# Designing a nanobody against an AraC-type domain

The target is an AraC-type arabinose-binding/dimerisation domain-containing protein from Balneolales.

Target sequence: MAVRCEITYPSGDQFPERGILSETVHKNDHTALVVMHLAPGEELNEHTSKFPVWIQTMDGQGVLKTPTEEHEMRPGTWIFLNPSEEHAVYPSGDRILRFALVIMK

Starting nanobody, numbered sequentially: QVQLVESGGGLVQAGGSLRLSCAASGFSVSKNSMYWYRQAPGKEREWVAAILGTKGITRYADSVKGRFTISRDNAKNTVYLQMNSLKPEDTAVYYCNVIIPDEEYVLKNYWGQGTQVTVSA

Modelled complex:
């Protein structure tokens, strides 16, 4: 029997007016799917994950910075991070930035 | 360990001023958005002001715009709320807040113990 999770974020989904919102959409012993929302002006500061992570930009624009690299975030862009890689996320402009994180344990 | 300690509250007459302090440890106030909230008796906690991220952009609730100023001193790892032209309706416990994602990107909310501000007519 398969465990399954289906989620859709239509364009009218609630976005934070201020601050950060994090939703753990699904979590089990092997993986977690998280969607993060950064209101304009918010940042995900220098952060590490103990797991490898795929990040897909869902809406908005921004940049993901590591100590040595800068990666553009546009809807549809995928970025992979190895465990323990420091990164920060900075939205661009006056729009929210929404991205999914696929955490592989 | 993340810790927030508010101070500077007290009793003041309407029209007066107070400066609240929030001393932070376990993280850098220069790199994290910091928030002030307040809660009056019998009411829900409400947002008051924010200083955002590394750029330090400030935001205010409509009820305090022009009267309150949020700032930070990075060397002391401390956030301030300068409250001027105080009104009786500003009477509340004021809380400092930071939100820090854990290593699984789950948001952890950290709050101080609060500091009481009482504004007499």
């Amino acid at each position: 029997m398969a465990v399954r999770c289906e989620i859709t974020y239509p364009s009218g989904d609630q976005f934070p007016e201020r601050g950060i919102l994090s939703e753990t959409v699904h979590k089990n012993d092997h993986t977690a799917l998280v969607v993060m929302h950064l209101a304009p002006g918010e940042e995900l500061n220098e952060h590490t994950s103990k797991f490898p992570v795929w990040i897909q930009t869902m809406d908005g624009q921004g940049v993901l910075k590591t100590p040595t690299e800068e990666h553009e975030m546009r809807p549809g862009t995928w970025i992979f991070l190895n465990p323990s890689e420091e990164h920060a996320v900075y939205p661009s402009g006056d729009r929210i930035l929404r991205f999914a994180l696929v955490i592989m344990k | 360990q993340v810790q927030l300690v508010e101070s500077g509250g007290g009793l003041v007459q309407a029209g007066g001023s107070l400066r609240l302090s929030c001393a932070a440890s376990g993280f850098s106030v220069s790199k994290n958005s910091m928030y002030w909230y307040r809660q009056a008796p019998g009411k829900e906690r409400e947002w008051v002001a924010a200083i955002l991220g590394t750029k330090g952009i400030t935001r205010y609730a409509d009820s305090v715009k022009g009267r309150f100023t949020i700032s930070r001193d990075n060397a002391k790892n401390t956030v301030y709320l300068q409250m001027n032209s105080l009104k009786p309706e500003d009477t509340a416990v004021y809380y400092c807040n930071v939100i820090i994602p854990d290593e699984e990107y789950v948001l952890k909310n950290y709050w101080g113990q609060g500091t009481q501000v009482t504004v007499s007519a």

All structures and binding effects here are computed estimates, untested by experiment.

## The CDR3 and CDR2 loops

Does I99A make this a better or a worse binder?

Prediction: A better one, and it becomes the running best. Neither side chain at this CDR3 position holds a lasting target contact. The binder's Glu103 gains a hydrogen bond to the target's Lys50 backbone, so the benefit may be indirect.

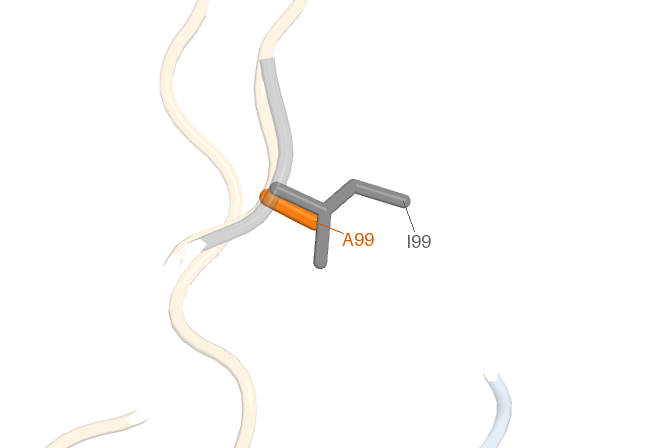
I99A, with no target residue near enough to draw; close-ups show old side chains gray, new ones orange and target residues blue. Dashes in these pictures mark polar contacts in a single prediction; the description keeps to bonds found in a majority of the models.

Were the binder to carry L52N/T54F/K55S, how would it fare?

Prediction: Likely worse than the running best. In CDR2, Asn52 and Ser55 add hydrogen bonds to the target's Gly41 and Glu43, respectively. But Phe54 trades threonine's side-chain bond to Glu43 for contact with target Lys65 and Tyr90, and binder Ser33 loses target Glu42. No single mutation can be blamed.

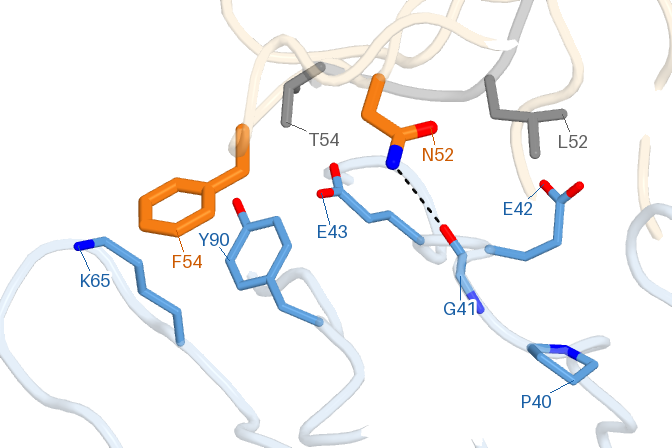
T54F and L52N beside target Gly41, Glu43, Lys65 and Tyr90.

If we introduce T54S alone, should we expect improvement?

Prediction: No, expect no meaningful change, so Thr54 stays. Serine keeps the hydrogen bonds to the target's Glu43 and gives up only some packing, suggesting that the hydroxyl matters more than the methyl.

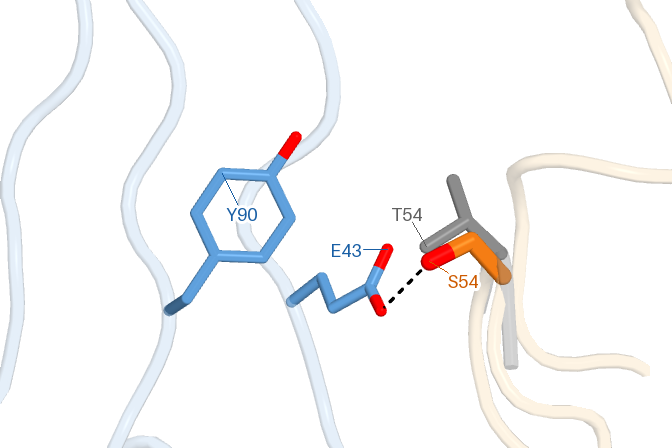
T54S beside target Glu43 and Tyr90.

Can the S28T/A99L/P101L candidate out-bind the running best?

Prediction: No, it falls short. In CDR3, Leu101 extends proline's contact with target Leu44 to Met36 and His47, while Leu99 grazes target Ile20; CDR1 position 28 stays out of contact. Binder Glu103 rearranges its hydrogen bonds, but the contacts do not clearly explain the decline.

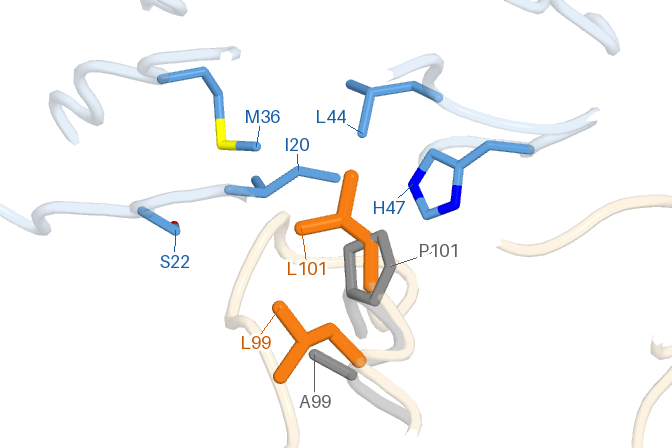
P101L and A99L near target Ile20, Met36, Leu44 and His47.

## Around the target's Gly41–Glu43 loop

Is the binder better or worse with T54S/K55R/N109D?

Prediction: Better, and all three mutations carry forward. Where Lys55 only brushed the target's Glu43, arginine forms a salt bridge and also bonds to the target's Glu42 backbone. In CDR3, previously uninvolved position 109 now pairs with target Arg18. Since T54S alone is neutral, these charge pairs probably supply the gain, though their shares are unknown.

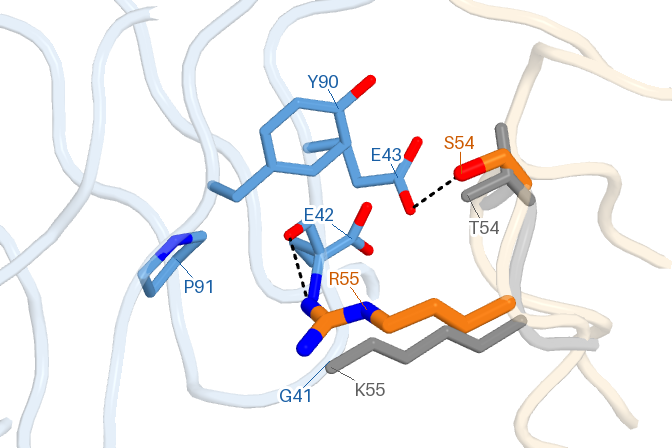
T54S and K55R beside target Glu42, Glu43 and Tyr90.

How would a candidate carrying R55Y fare?

Prediction: Likely worse than the running best. Tyrosine rests against the target's Tyr90 but loses arginine's salt bridge and hydrogen bonds to target Glu42 and Glu43. An uncharged ring seems a poor exchange beside this acidic loop.

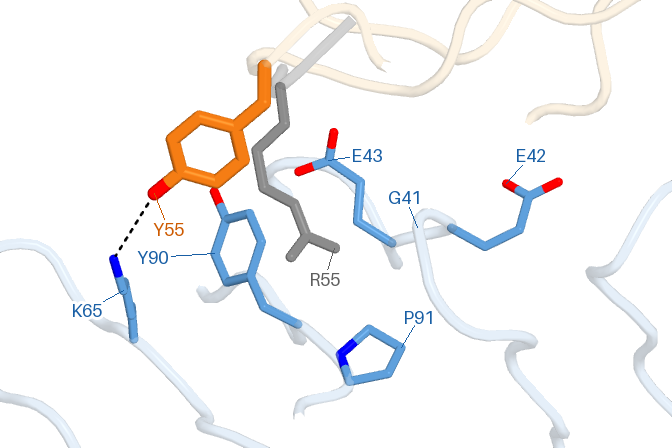
R55Y near target Glu42, Glu43 and Tyr90.

Should we expect L52H to help?

Prediction: Yes, improvement is expected, and this becomes the running best. Histidine keeps leucine's contact with the target's Gly41, then adds packing and a hydrogen bond with Glu42. A ring that both fills space and donates a hydrogen bond plausibly suits this spot. Binder Ser54 also gains a bond to target Tyr90.

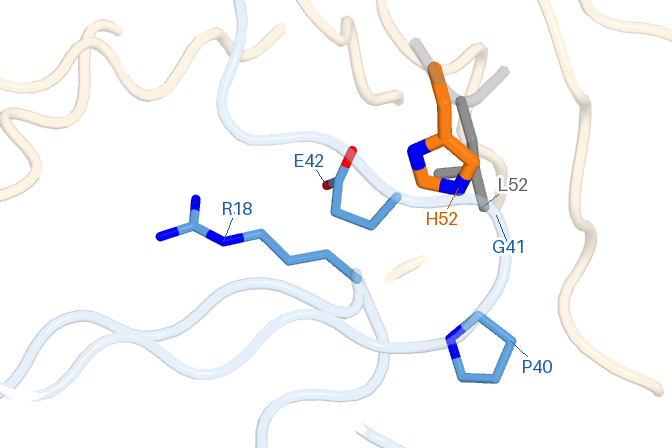
L52H beside target Gly41 and Glu42.

Can S54W beat the running best?

Prediction: No, it falls short. Tryptophan reaches the target's Glu46, Lys65 and Ala88 but gives up serine's side-chain hydrogen bonds to Glu43 and Tyr90. As with phenylalanine earlier, bulk apparently cannot replace a small hydroxyl here.

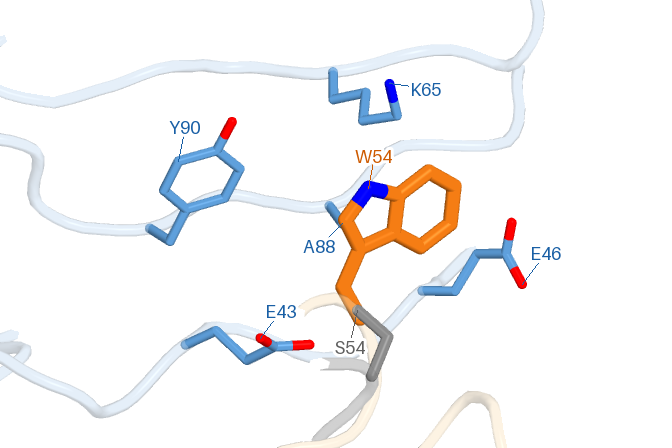
S54W among target Glu43, Glu46, Lys65, Ala88 and Tyr90.

## The target's Ile20–Ser22 strand and Glu42

Does L107H make a better or a worse binder?

Prediction: A much worse one. CDR3's Leu107 lies along the target's Ile20, Leu21 and Ser22. Histidine keeps Ile20 and reaches Met36 but loses the other two. Its polar ring probably fits this largely hydrophobic surface poorly.

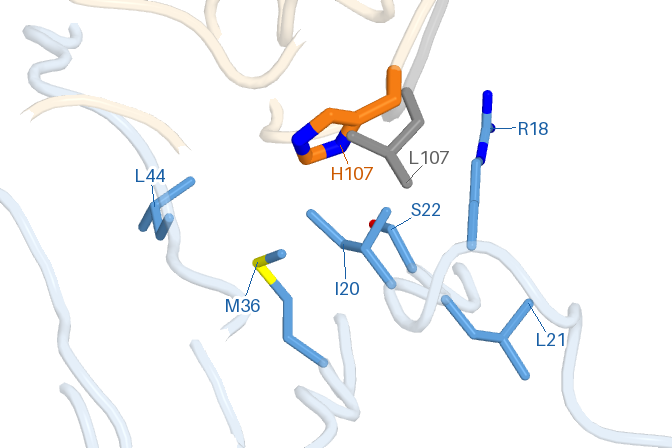
L107H beside target Ile20, Leu21, Ser22 and Met36.

Were the binder to carry S33G, how would it compare?

Prediction: Likely worse than the running best. Glycine preserves this CDR1 position's backbone hydrogen bond to the target's Asn45, but has no hydroxyl to offer Glu42. That missing bond is the likely cost.

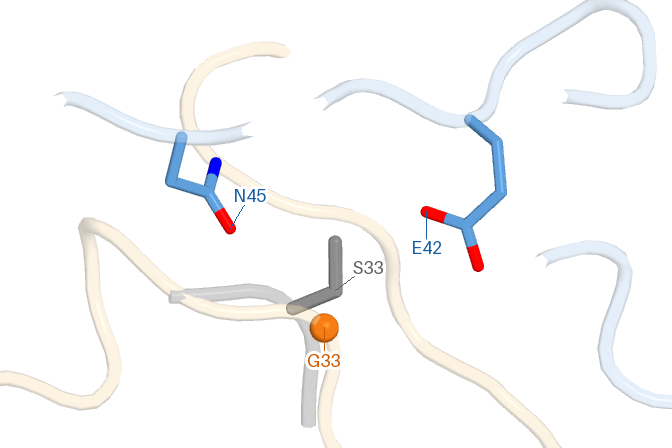
S33G beside target Glu42 and Asn45.

If we introduce S33E instead, should we expect improvement?

Prediction: No, expect a steep decline. Glutamate bonds to the target's Gly19 backbone but loses serine's bonds and puts negative charge beside target Glu42. Binder Tyr35 loses its bond to Glu42 too. Repulsion could explain why this costs more than removing the side chain.

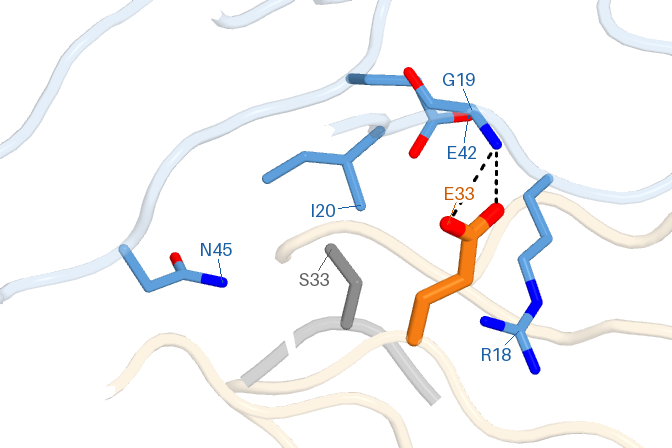
S33E near target Gly19, Glu42 and Asn45.

## Partners for the target's charged residues

Can Y35L/R59H/D102W out-bind the running best?

Prediction: No, it falls far short. In CDR1, Leu35 cannot make tyrosine's hydrogen bond to target Glu42. In CDR2, His59 keeps arginine's bond to the target's Glu17 backbone but not to Arg18. In CDR3, Trp102 loses a backbone bond to target His47. Any of these losses could contribute.

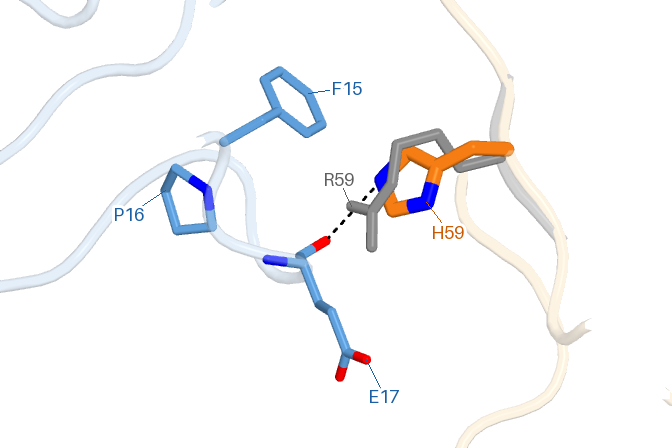
R59H near target Phe15, Pro16 and Glu17, with the old binder laid onto the new pose.

Is H52Y/R59G/E104T a change for better or worse?

Prediction: Much worse. Tyr52 retains histidine's packing without its hydrogen bond to target Glu42, and Gly59 loses hold of the target backbone. CDR3's Thr104 touches target Phe51 but forfeits glutamate's salt bridges to Lys27 and Lys105. Polar contacts vanish at each site, so the blame cannot be divided.

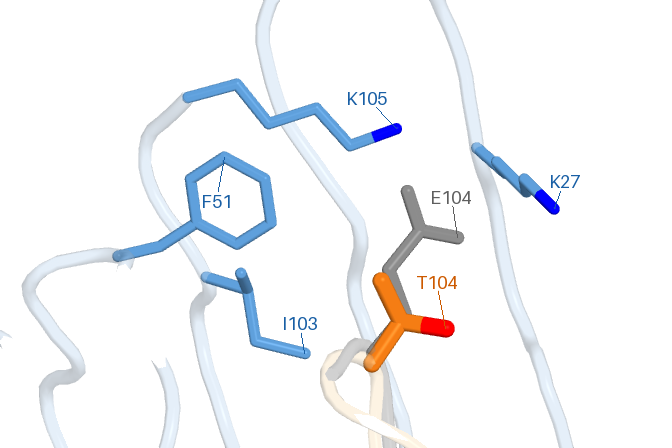
E104T near target Lys27, Phe51 and Lys105.

How would the binder fare with Y35Q alone?

Prediction: Likely far worse than the running best. Glutamine still touches the target's Arg18 but, like leucine, makes no bond to Glu42, and neighboring contacts shift. Polarity alone seems insufficient; tyrosine's long, rigid ring probably places its hydroxyl where it is needed.

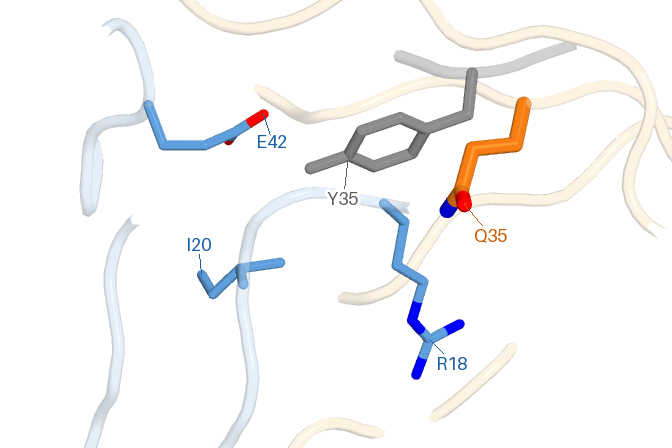
Y35Q near target Arg18, Ile20 and Glu42.

Should we expect N32Q/L107I/D109T to improve the binder?

Prediction: No, expect a decline. CDR1's Gln32, like asparagine, only skims target Asn45, and Ile107 keeps leucine's strand contacts while adding target Met36. Thr109, however, loses the salt bridge to target Arg18, and binder Ser33 lets go of target Glu42. These losses are plausible causes, though neither is isolated.

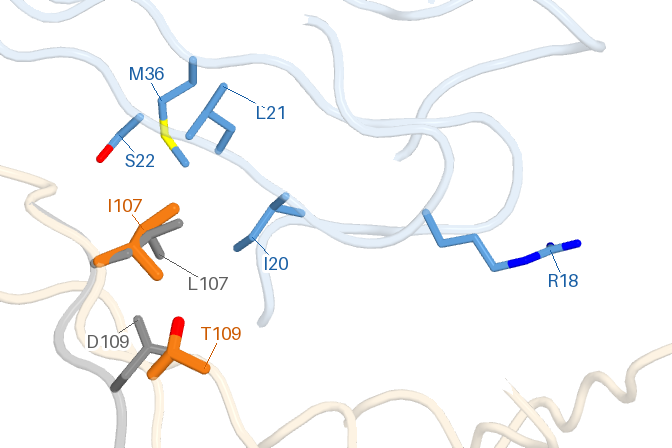
L107I and D109T near target Arg18, Ile20, Leu21, Ser22 and Met36.

Can the E104G candidate out-bind the running best?

Prediction: No, it falls short. Glycine makes only glancing contact with the target's Val34 and Ile103, and the salt bridges to Lys27 and Lys105 disappear. This lone mutation suggests that those lysines reward an acidic partner.

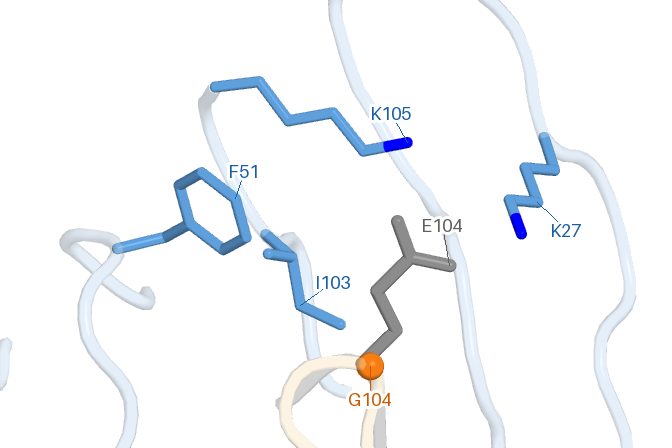
E104G near target Lys27, Phe51, Ile103 and Lys105.

## The whole interface

The best design carries L52H/T54S/K55R/I99A/N109D. It is predicted to bind far better than the start, with a confidently modeled interface.

Final sequence: QVQLVESGGGLVQAGGSLRLSCAASGFSVSKNSMYWYRQAPGKEREWVAAIHGSRGITRYADSVKGRFTISRDNAKNTVYLQMNSLKPEDTAVYYCNVAIPDEEYVLKDYWGQGTQVTVSA

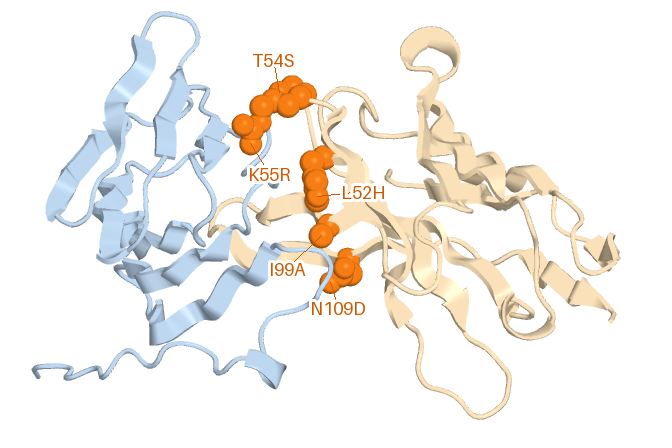
The final complex, with the target pale blue, the binder pale orange and side chains differing from the start as orange spheres.

What does this target want? At its acidic Glu42–Glu43 loop, the predictions favor hydrogen-bond donors and positive charge: binder Ser33, Tyr35 and His52 for Glu42, and a small hydroxyl at 54 plus Arg55 for Glu43. They favor acids opposite its basic residues, with binder Glu104 facing Lys27 and Lys105 and, less certainly, Asp109 facing Arg18.

The modeled CDR3 also places Leu107 along the target's Ile20–Ser22 strand, and Tyr105, never varied, among target Met36, Leu44, Leu101 and Ile103, hydrogen-bonded to His87. A small residue is favored at binder position 99.

The predictions discourage an acid at binder position 33, large aromatics at 54, tyrosine at 55, histidine at 107 and the loss of Tyr35. Added packing here seldom appears to repay a lost hydrogen bond or salt bridge.